# Antibody variants against Stage V sporulation protein T

The target was Stage V sporulation protein T from Tissierella, possibly a single domain of it: MEHTGIVRRIDELGRVVIPKEIRRTLRIREGDPLEVSTNSKDGTVTLKKYHTEKVFDFEDEELEEIIAALKERIKDRDIIIRQHDLTESSQITEDEILKYKQSRYLCRTIINKINEIVERGVNNVD

The starting antibody Fv, numbered sequentially along each chain, was: VH: QVELVQSGAEVKKPGESLKISCKGSGYRFSLYTIGWVRQAPGKGLEWMGEITLVNSDTEYSPSFQGQVTISADKSISTAYLQWSSLKASDTAMYYCARDNLDGDSYPYWGQGTLVTVSS VL: DIALTQPASVSGSPGQSITISCTGTSSDVIGMEYISWYQQHPGKAPKLMIYEVSKRASGVSNRFSGSKSGNTASLTISGLQAEDEADYYCSSYGDITGITVFGGGTKLTVL

Structure prediction before any mutation:
Amino acid sequence: MEHTGIVRRIDELGRVVIPKEIRRTLRIREGDPLEVSTNSKDGTVTLKKYHTEKVFDFEDEELEEIIAALKERIKDRDIIIRQHDLTESSQITEDEILKYKQSRYLCRTIINKINEIVERGVNNVD
Amino acid sequence: QVELVQSGAEVKKPGESLKISCKGSGYRFSLYTIGWVRQAPGKGLEWMGEITLVNSDTEYSPSFQGQVTISADKSISTAYLQWSSLKASDTAMYYCARDNLDGDSYPYWGQGTLVTVSS
Amino acid sequence: DIALTQPASVSGSPGQSITISCTGTSSDVIGMEYISWYQQHPGKAPKLMIYEVSKRASGVSNRFSGSKSGNTASLTISGLQAEDEADYYCSSYGDITGITVFGGGTKLTVL
Repeated sequence: MEHTGIVRRIDELGRVVIPKEIRRTLRIREGDPLEVSTNSKDGTVTLKKYHTEKVFDFEDEELEEIIAALKERIKDRDIIIRQHDLTESSQITEDEILKYKQSRYLCRTIINKINEIVERGVNNVD
Repeated sequence: QVELVQSGAEVKKPGESLKISCKGSGYRFSLYTIGWVRQAPGKGLEWMGEITLVNSDTEYSPSFQGQVTISADKSISTAYLQWSSLKASDTAMYYCARDNLDGDSYPYWGQGTLVTVSS
Repeated sequence: DIALTQPASVSGSPGQSITISCTGTSSDVIGMEYISWYQQHPGKAPKLMIYEVSKRASGVSNRFSGSKSGNTASLTISGLQAEDEADYYCSSYGDITGITVFGGGTKLTVL
């Protein structure tokens, strides 16, 4: 615990200002949620950054459809990219191929994010 | 904890059929892909194929196409590898493995099922 | 079709670094983007160490690293330890075919 020597008065609405220097040091910005806790024995109030966990609000069948669609889109992109790489007379420009590669990468990124959330939820439920 | 539990060791004769299983637990079975990998005694790993559960699509190695069947029963979270007529050359350890949804690698593996085919 | 060639064996002393190569037998550059590395101790299932060329799997020591140059992927193990003695397999995923291929494997001996 660091002692700052800073003293602030609580106002009529119960508000107290966290000094700008402390907010900067702890990277607390306007709108950031803070968890409030107390210790009645020593008369302390603690303000702590609050983190909201990400969750899905999809049924299992909805997730299956989303994942299947993303996998199909990746497969479609892979076919186009492979054909371009194997065919010197391809009608698809390098700029268009880059867009297909970016789309494939985004689809894989979405799948990886879904996996992270699904694995976290399963581990917690069990 | 993601777990893949395979059926027990098998001793068979040439020409017999066999179906071995891989039961997944601790995860949403129907979202992932289950692959099958063979390892003959003293030899390396050989990919046999996989089943992607979201759409029940199967892919087979050209070396195993038509020689085995990969299937699954989502209601009991179980994948299967099956032969209609075993050969002595099918003697090997068989592993199942699960992907991380992207299908390009297998971070989770079963314990293996030893299949011995001899006369 | 891609085929992956690995040296049959490599060896090193504790504390040294070693590199295991994995070379595609054709110029399938796309297949080399999905190279993975597996470690297998005797009597045990393989363990994923590296995926997508250079990404470490969860729980894998930073002593393990992967890289690629052309159609050759490399697994490097720094600070070699006795428990690193195992068989190592590279694998490639074919993005069009959906087919996975393993290399022949490399036995690592720690002297």

Every structure and every effect on binding here was predicted by computer, and none was measured.

1. Light Ile96→Glu changed a CDR-L3 residue that lay against target Asp78 and Arg82. This variant was predicted to bind about as well as the starting design, which remained the parent. The glutamate kept that packing and formed a salt bridge with Arg82, while heavy Asp99 paired with target Lys71. Placing an acid beside Asp78 may have cancelled the benefit.

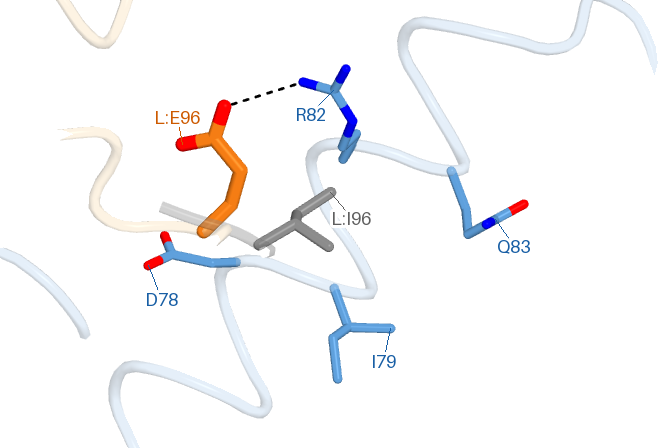
Light Ile96→Glu, with the old side chain in gray, the new in orange, and target Asp78, Ile79, Arg82 and Gln83 in blue. Dashes in these pictures mark polar contacts in a single prediction; only those that persist from model to model count as bonds in the text.

2. Heavy Asp104→Thr, in CDR-H3, removed a salt bridge to target Arg108. The bottom line was much improved predicted binding, and this design became the parent. Threonine only grazed Arg108, but light Asp95 now paired with that arginine, and the hydrogen bond from heavy Asn100 to target Asn115 became a backbone one. Heavy Asp102 and light Glu52 had already been engaging Arg108, so removing an acid probably eased a crowding of negative charge.

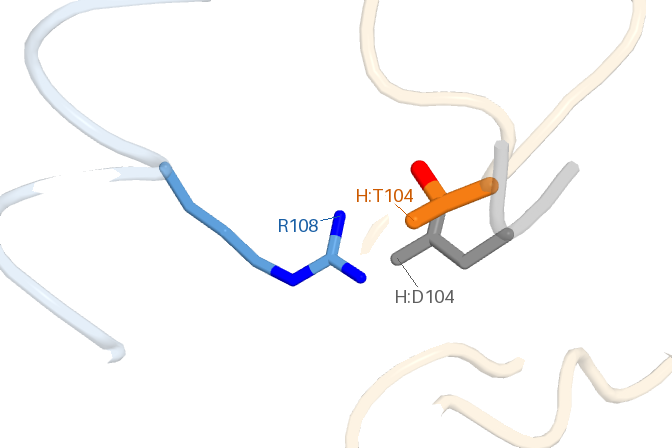
Heavy Asp104→Thr beside target Arg108.

3. Heavy Gly103→Lys put a long, positive side chain at a CDR-H3 position with no lasting target contact. Modelled association was disfavored relative to the parent. The lysine brushed target Lys71, while heavy Arg28, Leu31 and Leu101 lost their packing on target Val118, Leu63 and Ile114, respectively. Charge repulsion or the loss of glycine's flexibility may have shifted the fit.

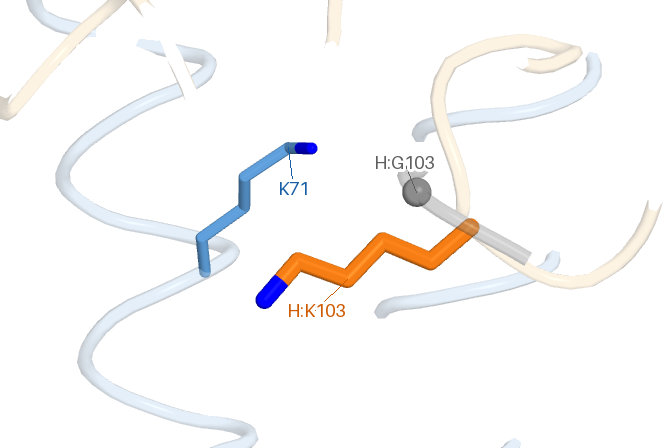
Heavy Gly103→Lys beside target Lys71.

4. This design combined heavy Leu31→Ile in CDR-H1 with light Asp28→Thr in CDR-L1. The leucine had rested against target Leu63, Glu64, Ile67 and Val118, and the aspartate had paired with target Arg82. The variant was predicted to bind worse than the parent. Isoleucine retained only Ile67, and threonine made no steady contact. Branching nearer the backbone probably suited this largely hydrophobic patch less well, though neither mutation was tested alone.

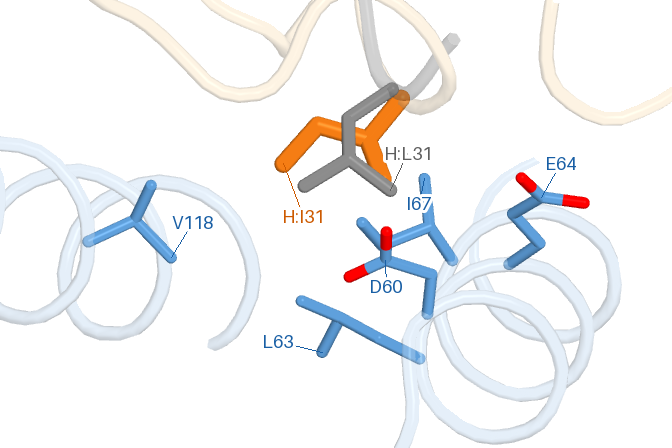
Heavy Leu31→Ile among target Asp60, Leu63, Glu64, Ile67 and Val118.

5. Heavy Asp57→Lys in CDR-H2 came with light Ile96→Ala. The aspartate had just reached target Lys75, and the isoleucine had packed against target Asp78 and Arg82. The computed verdict was improved binding, and both mutations passed into the new parent. Alanine sat against target Asp78 and Ile79, with a backbone hydrogen bond to Asp78, whereas the lysine brought a like charge near Lys75. Elsewhere, heavy Asp99 paired with target Lys71, heavy Asp102 leaned on target Arg108, and light Asp95 met target Ile74 while losing its salt bridge to target Arg104. The smaller side chain may have let CDR-L3 settle closer, but the credit belonged to the pair.

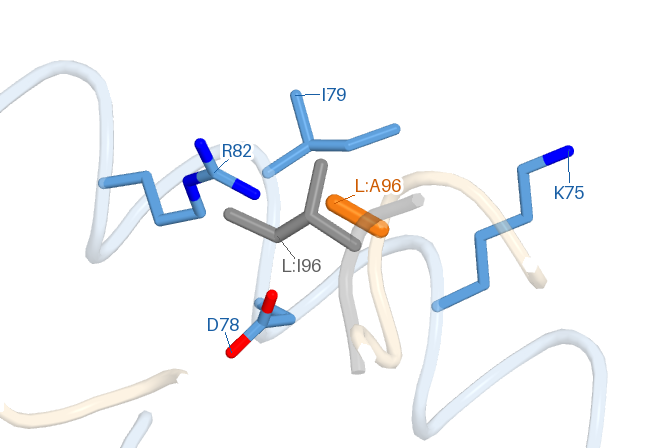
Light Ile96→Ala near target Lys75, Asp78, Ile79 and Arg82.

6. Heavy Arg98→Tyr replaced the CDR-H3 residue that formed a salt bridge with target Glu119. Predicted association was strongly disfavored relative to the parent. The antibody could not be placed reliably, so no new contacts could be read. Neutral tyrosine cannot supply that charge pairing, which likely anchored this edge of the interface.

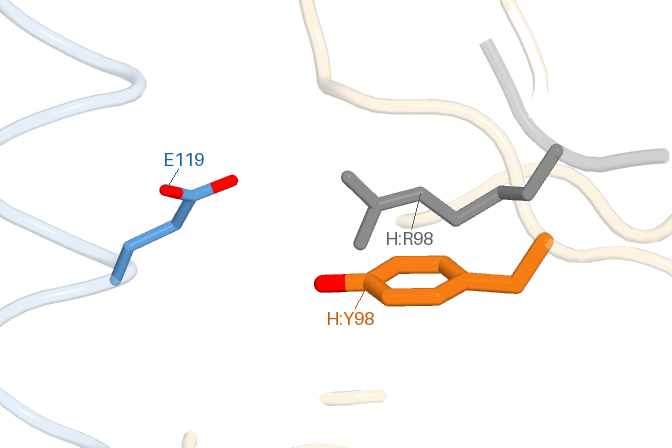
Heavy Arg98→Tyr with target Glu119.

7. Heavy Ser30→Pro, in CDR-H1, changed a residue hydrogen-bonded to target Glu64. The variant was expected to bind much like the parent, which was kept. Proline gave up the bond and only skimmed Glu64, suggesting that the bond contributed little, perhaps because water could replace it.

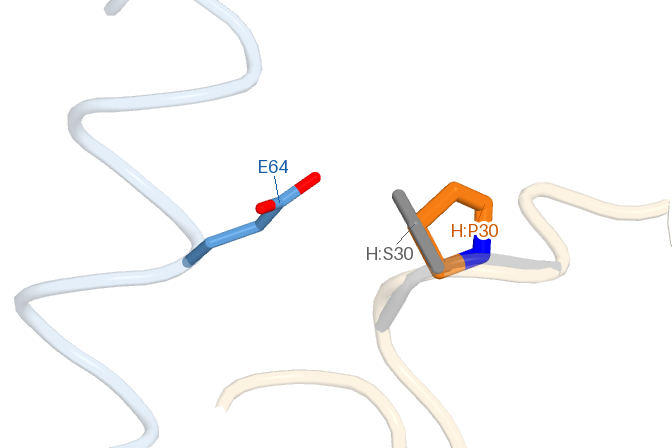
Heavy Ser30→Pro beside target Glu64.

8. Heavy Tyr32→Phe took the hydroxyl from a CDR-H1 residue that packed against target Asn115 and hydrogen-bonded to it. The prediction came down to poorer binding than the parent's. Phenylalanine lost Asn115 and lay against target Val118 instead. The hydroxyl probably held the ring beside its polar partner.

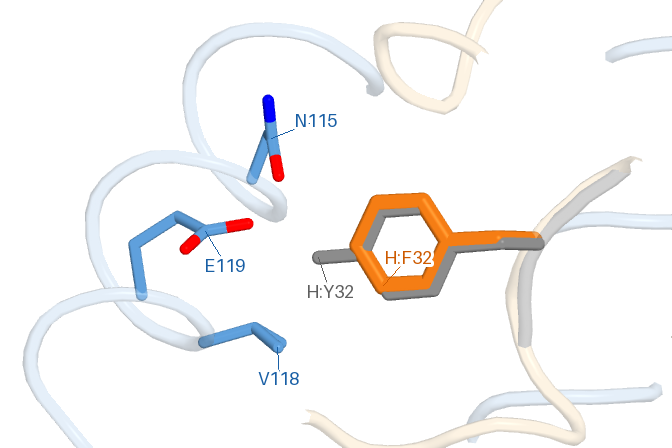
Heavy Tyr32→Phe near target Asn115, Val118 and Glu119.

9. Light Ala96→Ser added a hydroxyl where alanine touched target Asp78 and Ile79 and made a backbone hydrogen bond to Asp78. Modelled association was on par with the parent, and alanine stayed. Serine preserved those contacts and added a side-chain hydrogen bond to Asp78, which may only have repaid the cost of shedding water.

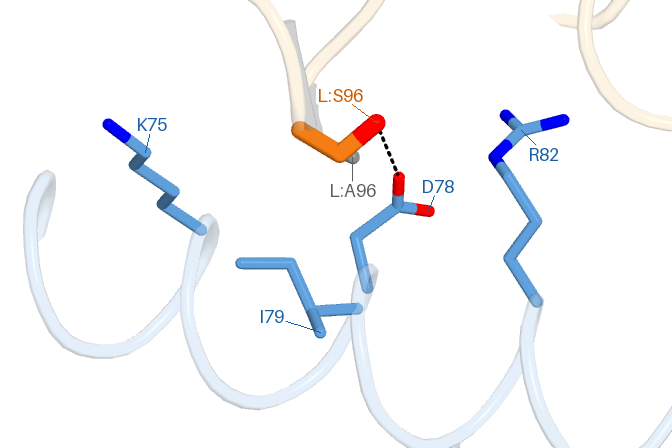
Light Ala96→Ser near target Lys75, Asp78, Ile79 and Arg82.

10. Heavy Arg98→Asn was combined with light Tyr34→Glu in CDR-L1. The arginine had paired with target Glu119, and the tyrosine had offered packing and a hydrogen bond to target Arg108. This variant was predicted to bind far worse than the parent. No dependable bound structure emerged. Losing heavy Arg98 might have been enough, as design 6 suggested, although trading a ring for another acid near Arg108 could also have hurt.

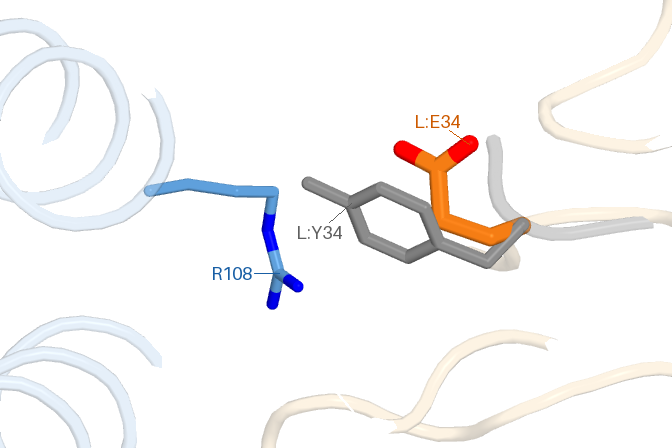
Light Tyr34→Glu beside target Arg108, with the variant overlaid on the parent's pose.

11. Light Asp95→Lys reversed a CDR-L3 charge that paired with target Arg108 and lay against target Ile74 and the similarly charged Asp78. Computed association was less favorable than the parent's. Lysine still touched Asp78, but lost the salt bridge and approached the positive target Arg104. Some packing appeared elsewhere, yet heavy Asp99 lost target Lys71 and heavy Asp102 lost part of its hold on target Arg108 and Ile111. The nearby arginines apparently mattered more here than Asp78 did.

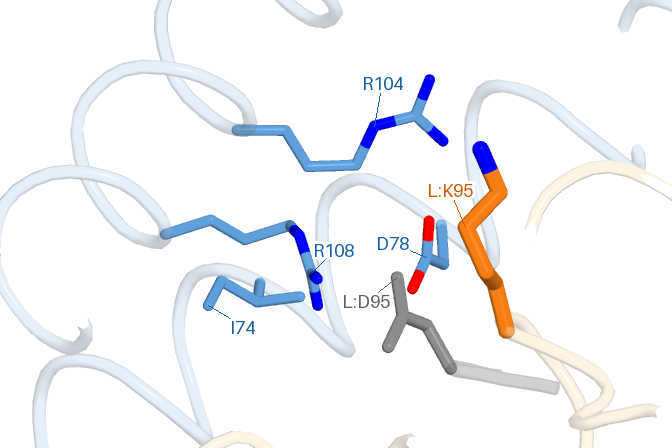
Light Asp95→Lys among target Ile74, Asp78, Arg104 and Arg108.

12. Heavy Thr104→Asp and light Asp95→Gln moved an acid between chains. The threonine had grazed target Arg108, while the light-chain aspartate had formed a salt bridge with it. The upshot was poorer predicted binding than the parent's. Heavy Asp104 and light Glu52 now paired with Arg108, and the glutamine kept its packing on target Ile74 and Asp78. However, heavy Asp102 lost its backbone hydrogen bond to Arg108 and its packing on that residue and target Ile111. As in design 2, the placement of the acids seemed to matter, though the mutations' effects were not separated.

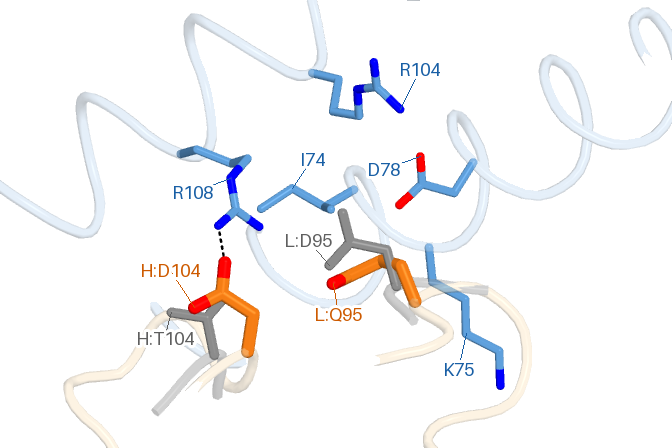
Light Asp95→Gln and heavy Thr104→Asp with target Ile74, Lys75, Asp78, Arg104 and Arg108.

13. Light Asp28→His altered a CDR-L1 residue that had no persistent target contact in this parent. The variant was predicted to bind about equally well and was not carried forward. Histidine found no steady partner either, suggesting a tolerant, peripheral position.

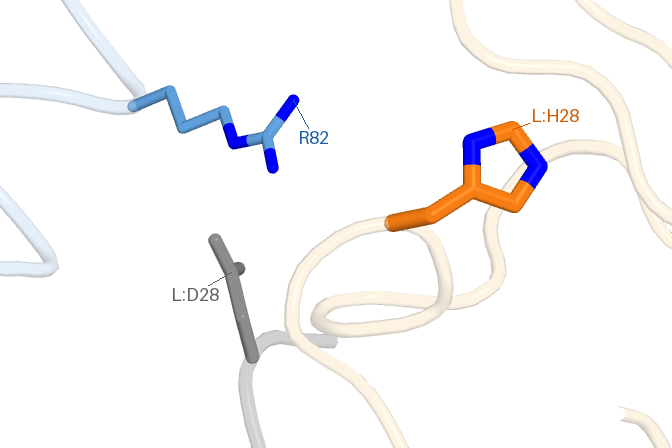
Light Asp28→His with target Arg82, the parent overlaid on the variant's pose.

14. Heavy Leu101→Asp in CDR-H3 came with light Asp95→Thr. The leucine had nestled among target Ile67, Ile111, Ile114 and Asn115, with a backbone hydrogen bond to target Lys71. The aspartate had contacted target Ile74, Asp78 and Arg108. Predicted association was heavily disfavored relative to the parent. The modelled complex was too uncertain to yield contacts. A charge in a hydrophobic patch was the likely problem, but losing the light-chain salt bridge may have contributed.

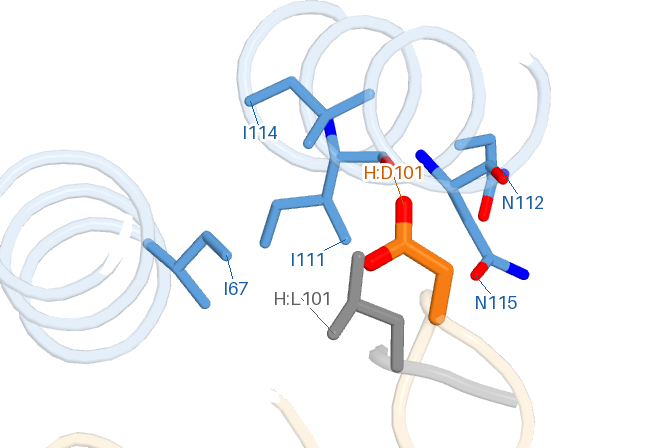
Heavy Leu101→Asp overlaid on the parent's pose, with target Ile67, Ile111, Asn112, Ile114 and Asn115.

15. Light Gly94→Val added a branched side chain at a CDR-L3 position without steady target contact. The variant was predicted to bind better than the parent and replaced it. Valine only brushed target Asp78 and Arg82, too lightly to explain the gain. It may instead have stiffened the loop carrying light Asp95 and Ala96.

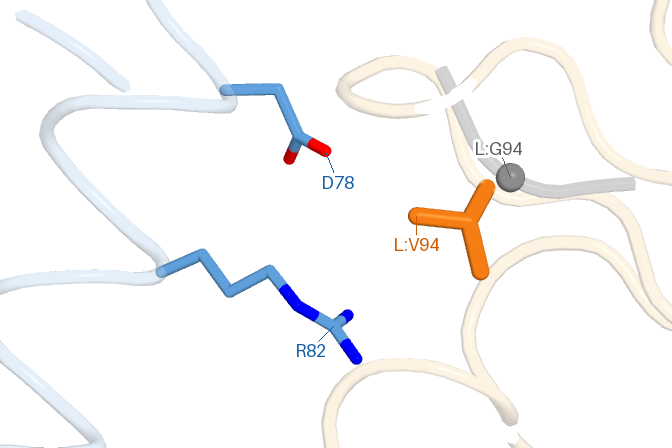
Light Gly94→Val near target Asp78 and Arg82.

The best design overall carried heavy Asp57→Lys and Asp104→Thr with light Gly94→Val and Ile96→Ala. It was predicted to bind far better than the start, through a confidently modelled interface.

Its sequence was: VH: QVELVQSGAEVKKPGESLKISCKGSGYRFSLYTIGWVRQAPGKGLEWMGEITLVNSKTEYSPSFQGQVTISADKSISTAYLQWSSLKASDTAMYYCARDNLDGTSYPYWGQGTLVTVSS VL: DIALTQPASVSGSPGQSITISCTGTSSDVIGMEYISWYQQHPGKAPKLMIYEVSKRASGVSNRFSGSKSGNTASLTISGLQAEDEADYYCSSYVDATGITVFGGGTKLTVL

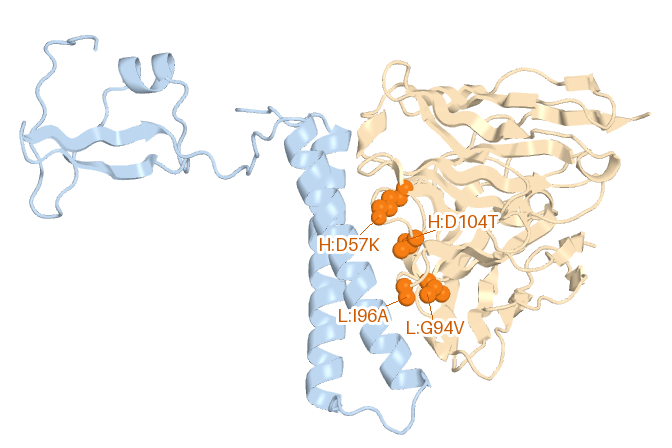
The whole complex, with the target pale blue, the antibody pale orange, and side chains differing from the start as orange spheres.

So what did this target want from a binder? The predictions favored leucines at heavy 31 and 101, covering the hydrophobic helix surfaces around target Ile67. Beside them, they favored heavy Arg98 opposite target Glu119 and the hydroxyl of heavy Tyr32 at target Asn115. Target Arg108 was best served by acids at heavy 102 and light 95, tyrosine at light 34, and neutral threonine at heavy 104. Near target Asp78, the preferred loop had valine at light 94 and a small residue, alanine or serine, at light 96.

Heavy 30 and light 28 each tolerated a substitution. The predictions argued against replacing heavy Arg98, placing lysine at heavy 103 or light 95, and, less directly, putting charge into the hydrophobic patch or crowding acids around target Arg108. An extra salt bridge or hydrogen bond did not by itself ensure better predicted binding.